A minibinder against a VOC family protein from Demequina

The surface covered by the binder was made of several strands and the loops around them, and it mixed aromatic and aliphatic side chains with polar groups and an acidic loop. It belonged to a VOC family protein from Demequina, possibly a single domain of that protein. Structures and binding outcomes alike came from prediction, and none was measured.

Target sequence: MDATAVACFSTDSVADAKEFYAGTLGIDVSELATGTLVLNLAGGSHVFIYEKEDHAASNYTTLILAVADVRATVRDLASKGVQMAPLPGTDDEGVAQDEDMPPTAWFTDPAGNWVAIGEMPGVA

Starting binder sequence: NAAANFVFIGEGRPSRRLVREFIRLWDDFMRDFLRLQERVIREGMPLAEFKRQFDELVAKLGRAMERAGLTERHIKLAKYYAHVRYYDFLRLLQ

A model of the two together, with the target as the first chain:
């Protein structure tokens, strides 16, 4: 298959998503004429967040953001009011780490979507 | 297949044979992992035992991927993604 891809997921409010992803997380965003929010990420990656009246958040990780230093990012997000979820096996900062899992932490966006930040193997 | 997209991230034209092999191995892993999840839910398996058996499944996946010719990078990403699914399940238990 010779294709390119875009990631997309839903929210119950693009306005709330914009405040969170752009305002709180500091991610560069734009909006399509349709009202869909676009996250413009490093390396030219794009994530589309569309409004859906009957949005229901999944328990699965919806978005994984690769970062260079998870613990520094966790502390920065905490200073902005974003707390990592305390899961079994995570430390007192909410960071999971294992022989086969570089540091990773989870939080939710305003629509309840699960977002992870991780030091992903082989991804800048 | 979401796992394949993750494992082959940044590869514009990955080998179709390797992608098919990975999908087959991932499906085998997920089948075993889902059965293990059912044992936690239905039989009350302790989380420490669940983690131990999960680690065995991850190691088995890694060895099978190596035998199939998948690279060390592919194996590291697959193991990472397996752990993401592991934590996805732990959230369901809360």
């Amino acid at each position: 298959m010779d294709a390119t891809a875009v990631a997309c997921f839903s929210t119950d409010s693009v306005a709330d998503a914009k405040e969170f992803y752009a305002g709180t997380l500091g991610i560069d965003v734009s909006e399509l004429a349709t009202g869909t929010l676009v996250l413009n990420l490093a390396g030219g990656s794009h994530v589309f967040i569309y409004e859906k009246e009957d949005h229901a958040a999944s328990n699965y990780t919806t978005l994984i953001l690769a970062v260079a230093d998870v613990r520094a990012t966790v502390r920065d997000l905490a200073s902005k009011g974003v707390q990592m979820a305390p899961l079994p096996g995570t430390d007192d900062e909410g960071v999971a780490q294992d022989e086969d899992m570089p540091p990773t932490a989870w939080f939710t966006d305003p629509a309840g979507n699960w977002v992870a930040i991780g030091e992903m193997p082989g991804v800048a | 297949n979401a796992a394949a997209n993750f494992v082959f991230i940044g590869e514009g034209r990955p080998s179709r044979r390797l992608v098919r092999e990975f999908i087959r191995l991932w499906d085998d892993f997920m089948r075993d992992f889902l059965r293990l999840q059912e044992r936690v839910i239905r039989e009350g398996m302790p989380l420490a035992e669940f983690k131990r058996q999960f680690d065995e499944l991850v190691a088995k996946l890694g060895r099978a991927m190596e035998r199939a010719g998948l690279t060390e990078r592919h194996i590291k990403l697959a193991k990472y993604y397996a752990h993401v699914r592991y934590y996805d399940f732990l959230r369901l238990l809360q």

The binder had 94 residues and faced the target mainly through its fourth helix. At each step, a script made one or more replacements in the running best, initially the starting design, and only a variant that ranked higher was carried forward.

The first step combined K51L, R73G and Y87N. In the binder, K51 of the third helix paired with target D98, and in the fourth helix R73 grazed target G122 while Y87 lay against target L87, A96, M101 and W106. The set was predicted to underperform the running best. Positions 51 and 73 made no stable contact, and the asparagine reached only target W106. Losing both a salt bridge and a broad aromatic contact probably contributed.

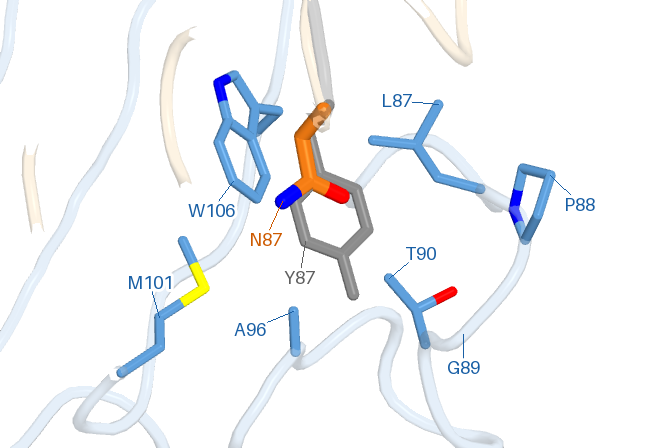
Binder Y87N near target L87, A96, M101 and W106, with the old side chain in gray, the new one in orange and target residues in blue. Only one of the repeated predictions is pictured each time, with dashes for its possible hydrogen bonds; the text goes by what most predictions agree on, which may be fewer bonds.

R91A removed a fourth-helix arginine that hydrogen-bonded to target T61 and the N59 backbone and rested on target L87 and W114. The variant's predicted affinity was lower. Alanine only brushed target L87, suggesting that the site favored a long side chain with a polar tip.

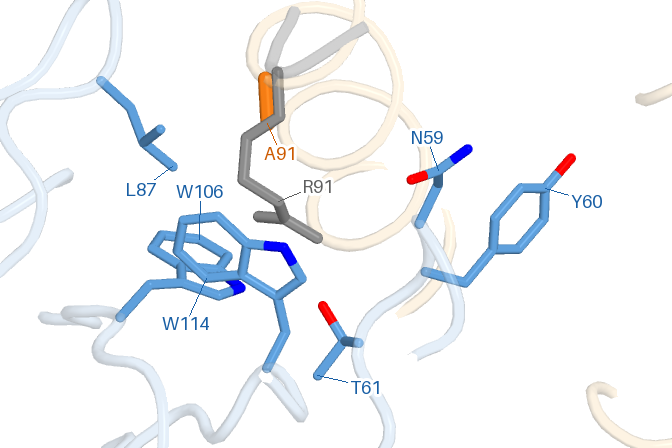
Binder R91A near target N59, T61, L87 and W114.

K76I, R85Y, D88I and L92N all fell in the fourth helix. The original residues touched target P121, Y60, Y60 and T61, and N59, respectively, with binder D88 hydrogen-bonded to both the backbone and side chain of T61. When the set was modeled, the complex was greatly destabilized. No reliable binding mode emerged, so contacts could not explain the result, although isoleucine could not have supplied the aspartate's hydrogen bonds.

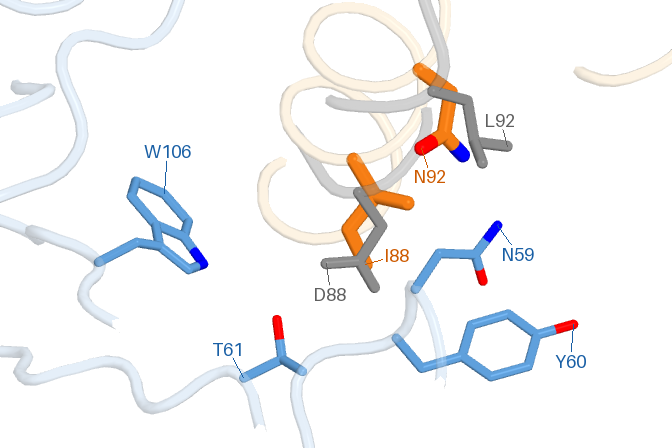
Binder D88I and L92N near target N59, Y60 and T61.

The next step joined Y80F, H83G and D88N. Binder Y80 sat among target M101, P102, M120 and P121 and hydrogen-bonded to T104, binder H83 lay on target D100 and M101, and binder D88 held target T61. Following these replacements, predicted binding was greatly reduced, and the binder could not be placed with confidence. The missing hydroxyl, the lost charge and a helix-weakening glycine were all plausible causes.

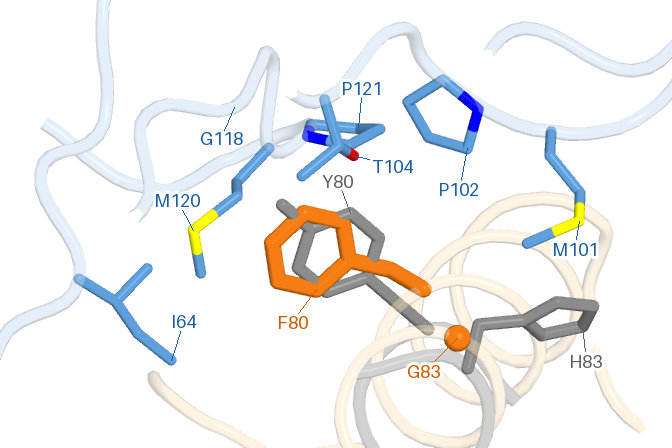
Binder Y80F and H83G near target M101, P102, T104 and M120.

R73K, K79R and Y80W altered the binder's faint contact with target G122, its salt bridge to target D100 and the tyrosine beside target T104. In the prediction, this set roughly matched the running best, and it was not retained. The lysine touched target V123 and the arginine preserved the bridge. Tryptophan kept the T104 hydrogen bond and traded target M101 for I64, G118 and E119, so another large aromatic donor seemed acceptable.

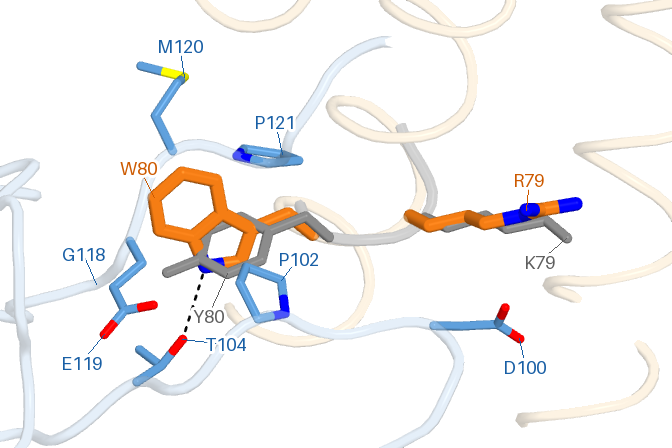
Binder Y80W and K79R near target D100, T104, G118 and M120.

D55K replaced a third-helix aspartate that sat close to the like-charged target D98. Computed affinity for the target was higher, and the variant became the running best. The lysine formed salt bridges with target D98 and D100, while binder K51 lost its own bridge to D98. Turning repulsion into attraction at the acidic loop was the likely benefit.

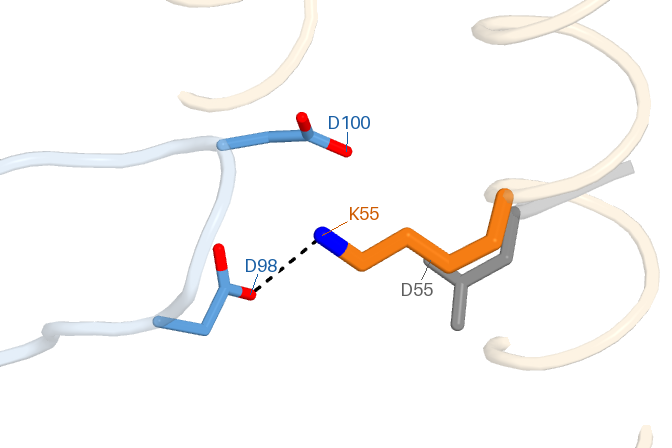
Binder D55K near target D98 and D100.

R73D, Y80F, Y81F and R91Y came next. Binder R73 skimmed target G122 and V123, while binder Y80, Y81 and R91 met target T104, I64 and the N59 backbone, respectively, among other contacts. Modeling the set gave a less stable complex. Positions 73 and 81 disengaged, and the new rings at 80 and 91 kept some packing but lacked the hydrogen bonds. Packing alone may have been insufficient there.

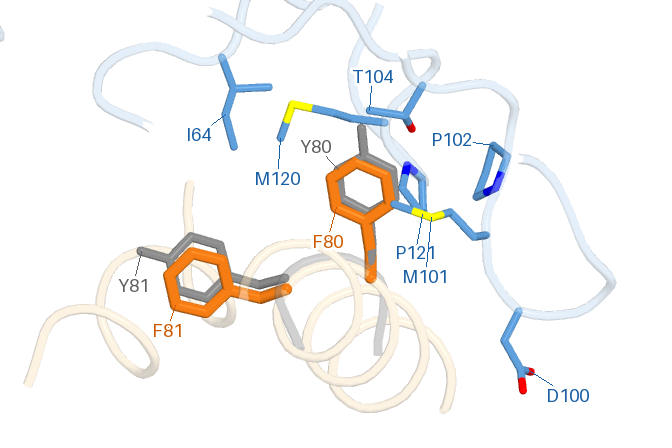
Binder Y80F and Y81F near target I64, M101, T104 and M120.

K79Y, Y80H and R91Y changed the binder residues bonded to target D100, T104 and N59, respectively. Predicted binding was sharply reduced afterward. Y79 touched target D100 without a salt bridge, and Y91 again lacked the N59 bond. Histidine kept the T104 bond but no longer reached target M120 or P121, hinting that ring size also mattered at position 80.

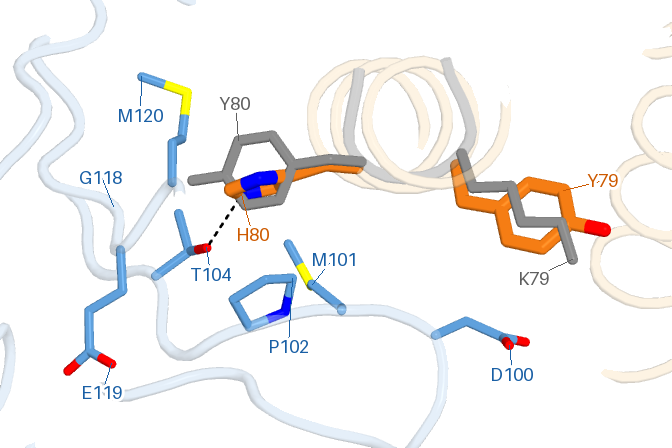
Binder Y80H and K79Y near target D100, M101, T104 and M120.

F6Y, V84W and Q94W enlarged three binder residues. F6, in the first helix, lay on target I64 and M120, V84 of the fourth on target T61, I64 and W106, and the terminal Q94 on target P88. The set was predicted to fall far short of the running best. Y6 bonded to the target P121 backbone and both tryptophans packed widely, but binder contacts with target Y60 and the salt bridge from K79 were lost. Bulk at position 84 may have displaced the helix.

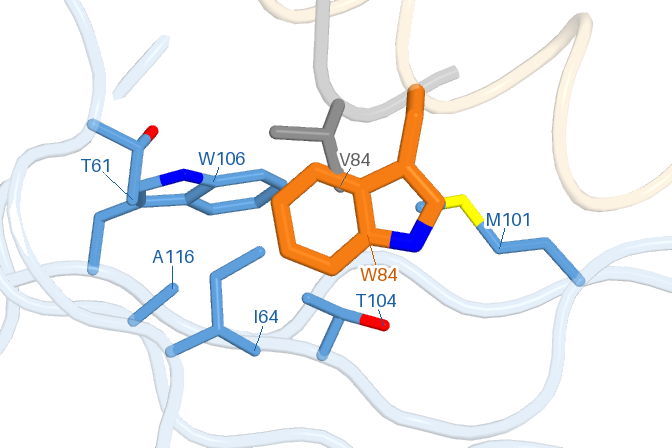
Binder V84W near target T61, I64, T104 and W106.

E38R, L90V and L92F involved a second-helix glutamate with no lasting target contact and two fourth-helix leucines that touched target P88 and N59, respectively. The variant had higher predicted affinity and became the running best. Binder V90 stayed on target P88, now joined by binder L47, while F92 only grazed target N59 and R38 remained uninvolved. These small shifts did not clearly explain the gain.

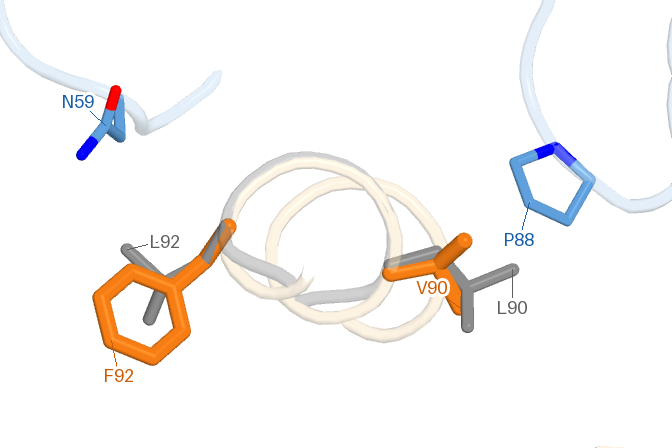
Binder L90V and L92F near target N59 and P88.

The following step made I9Q, R13K, F50L and K79I. In a binder loop, I9 brushed target V123 and R13 paired with target D2; in the helices, F50 had no stable target contact and K79 paired with target D100. The modeled complex was stabilized, and all four replacements were carried forward. Both salt bridges disappeared, with Q9 and I79 only skimming target M120 and D100 and L50 still out of contact. Binder K51 regained its bridge to target D98, which may have helped, but the contacts gave no full explanation.

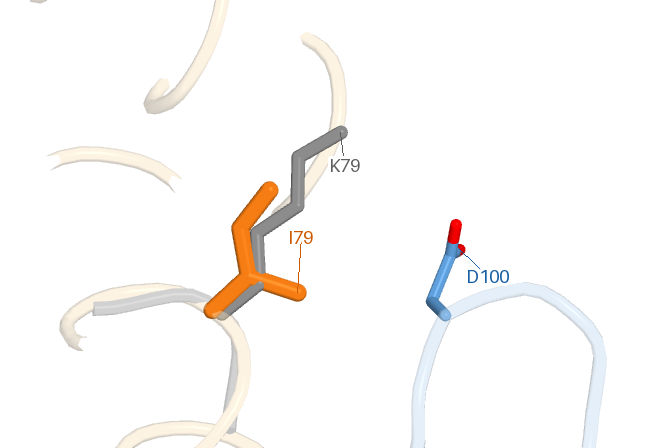
Binder K79I near target D100.

D88M, made alone, replaced the binder aspartate that lay against target Y60 and bonded to T61. Following it, computed binding was greatly reduced. Methionine packed against target W106 and W114 instead, and binder R91 lost its bond to the target N59 backbone. The new nonpolar contacts apparently could not compensate for the hydrogen bonds to this loop.

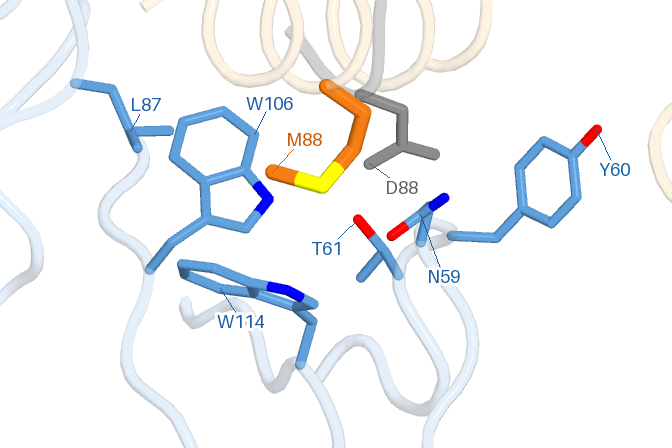
Binder D88M near target Y60, T61, W106 and W114.

Q9I, R85M and R91K changed the binder's light contacts with target M120 and T61 and the arginine spanning target N59, L87 and W114. The set ranked below the running best in predicted binding. Lysine reproduced the arginine's contacts, but positions 9 and 85 disengaged, and binder Y81 and Q94 left target I64 and P88. The cost may have lain in these peripheral losses or in a subtler preference for arginine.

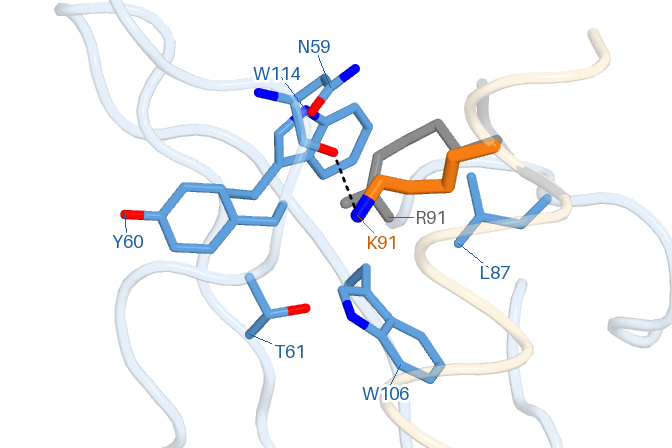
Binder R91K near target N59, L87 and W114.

F6Y, K76Q and D88E altered binder residues resting on target M120, on P121, and on Y60 and T61, respectively. Predicted affinity was far lower. Y6 added a bond to the target P121 backbone, which residue Q76 now scarcely touched. Glutamate kept the T61 bonds, yet binder Y81 and V84 lost target I64 and T61. Its extra methylene may have shifted the helix, though its effect was not isolated.

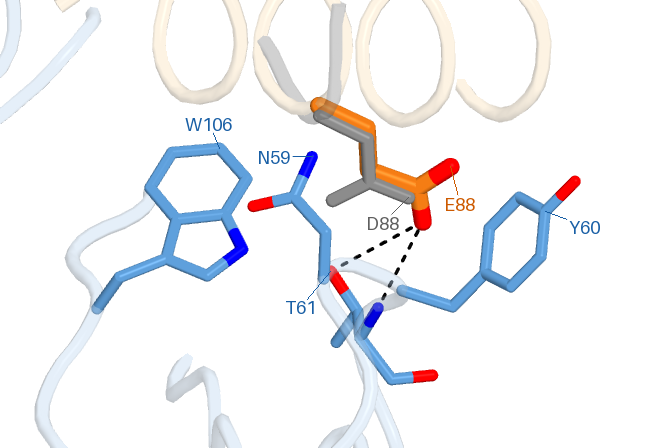
Binder D88E near target N59, Y60 and T61.

K76E, V90T, R91D and Q94R were then combined. Binder K76 touched target P121, binder V90 and Q94 flanked target P88, and binder R91 bonded to the target N59 backbone. In the model, the complex was strongly destabilized. Packing largely persisted and the threonine added a bond to the target P88 backbone, but D91 lost the N59 bond. An acid beside target L87 and W114, and close to binder D88, was probably unfavorable.

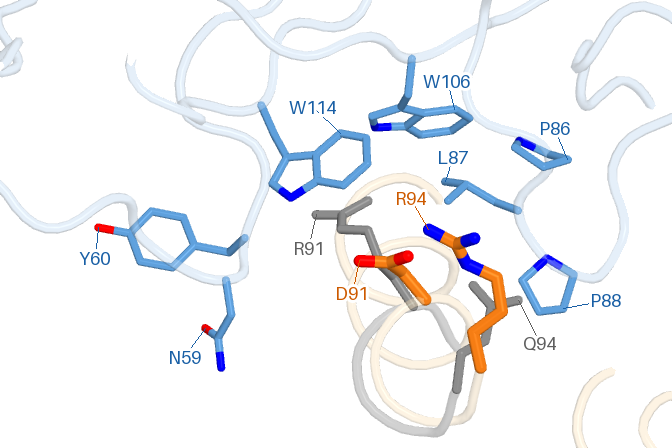
Binder R91D and Q94R near target N59, L87, P88 and W114.

K76E by itself reversed the charge of the binder lysine lying on target P121. Predicted binding was essentially unaltered, and the running best stood. Glutamate still packed on the proline, although binder L77 no longer did. Charge seemed to matter little here, which pointed to the other replacements as the source of the preceding loss.

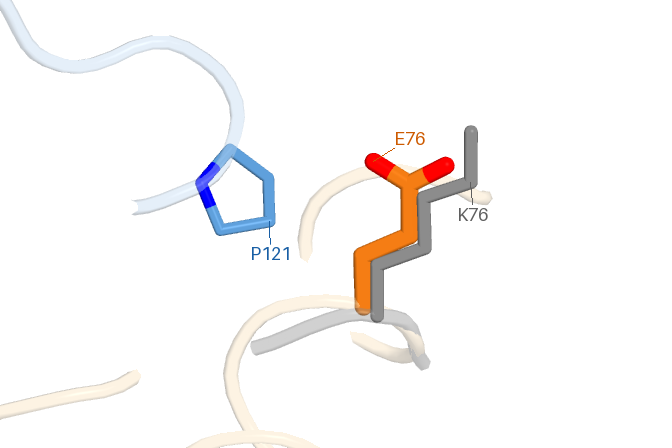
Binder K76E near target P121.

F6R, Y80L, D88E and R91Q changed the binder residues at target M120, T104, T61 and N59, respectively. The set was predicted to underperform the running best by a wide margin. The binder shifted, with L80 moving onto target I64, A66 and G118 and R6 making only glancing contacts. E88 kept one bond to target T61, and Q91 touched only target L87. Disturbing several hydrogen-bonding positions together probably loosened the original arrangement.

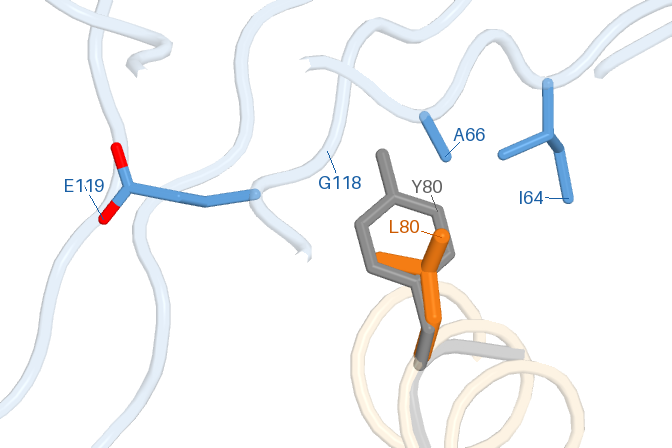
Binder Y80L near target I64, A66 and G118, with the earlier binder superposed on the variant's pose.

F6K, D88L and Q94W replaced the binder's contacts with target M120, with Y60 and T61, and with P88. The variant's computed affinity was lower. K6 and W94 made no lasting contact. Leucine lost the hydrogen bonds but stayed against target Y60 and T61 while reaching W106 and W114, which may explain why the decline was milder than with methionine.

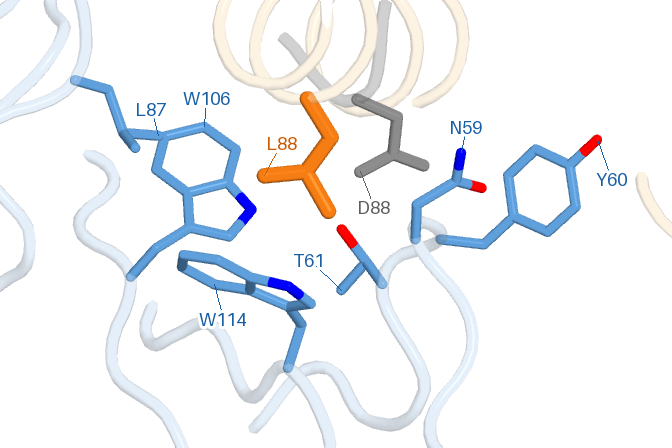
Binder D88L near target Y60, T61, W106 and W114.

F6Y, Q9M and R91T changed two binder residues beside target M120 and the arginine at target N59, L87 and W114. When they were modeled, the complex was greatly destabilized. Y6 packed on target I64 and M120 and M9 on target V123, but threonine retained only target L87. Its short reach was a likely cause, although every set containing F6Y had also fared very poorly.

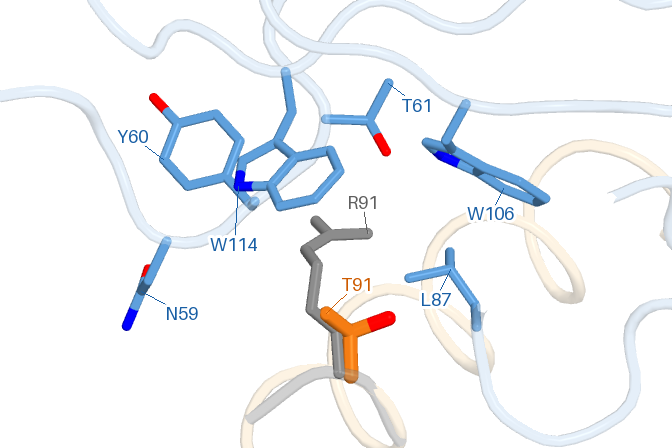
Binder R91T near target N59, L87 and W114.

The overall best design carried I9Q, R13K, E38R, F50L, D55K, K79I, L90V and L92F. It ranked far above the start in predicted binding, and its interface was modeled with confidence.

Final binder sequence: NAAANFVFQGEGKPSRRLVREFIRLWDDFMRDFLRLQRRVIREGMPLAELKRQFKELVAKLGRAMERAGLTERHIKLAIYYAHVRYYDFVRFLQ

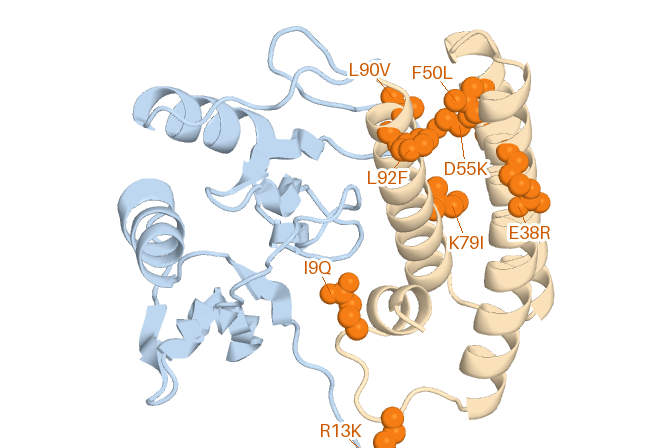
The final complex, with the target in pale blue, the binder in pale orange and side chains that differ from the start as orange spheres.

The predictions favored an interface carried by the binder's fourth helix. Position 88 was best served by aspartate, hydrogen-bonded to target T61, and position 91 by arginine, reaching the target N59 backbone across L87 and W114; single replacements supported both preferences. Evidence from combined replacements favored a large aromatic donor at 80, tyrosine or tryptophan, for target T104, a compact nonpolar residue at 84, and tyrosine at 87 against target M101 and W106. Beyond this helix, phenylalanine remained at 6, and lysine at 55 suited the acidic target D98 and D100. Position 76 tolerated either charge, and the salt bridges from 13 and 79 appeared dispensable.

The predictions argued against an acid at 55, a short side chain at 91 and, less certainly, added bulk at 84 or a smaller residue at 80. They also disfavored trading the hydrogen bonds at 88 for nonpolar packing, even when the new side chain touched more of the target.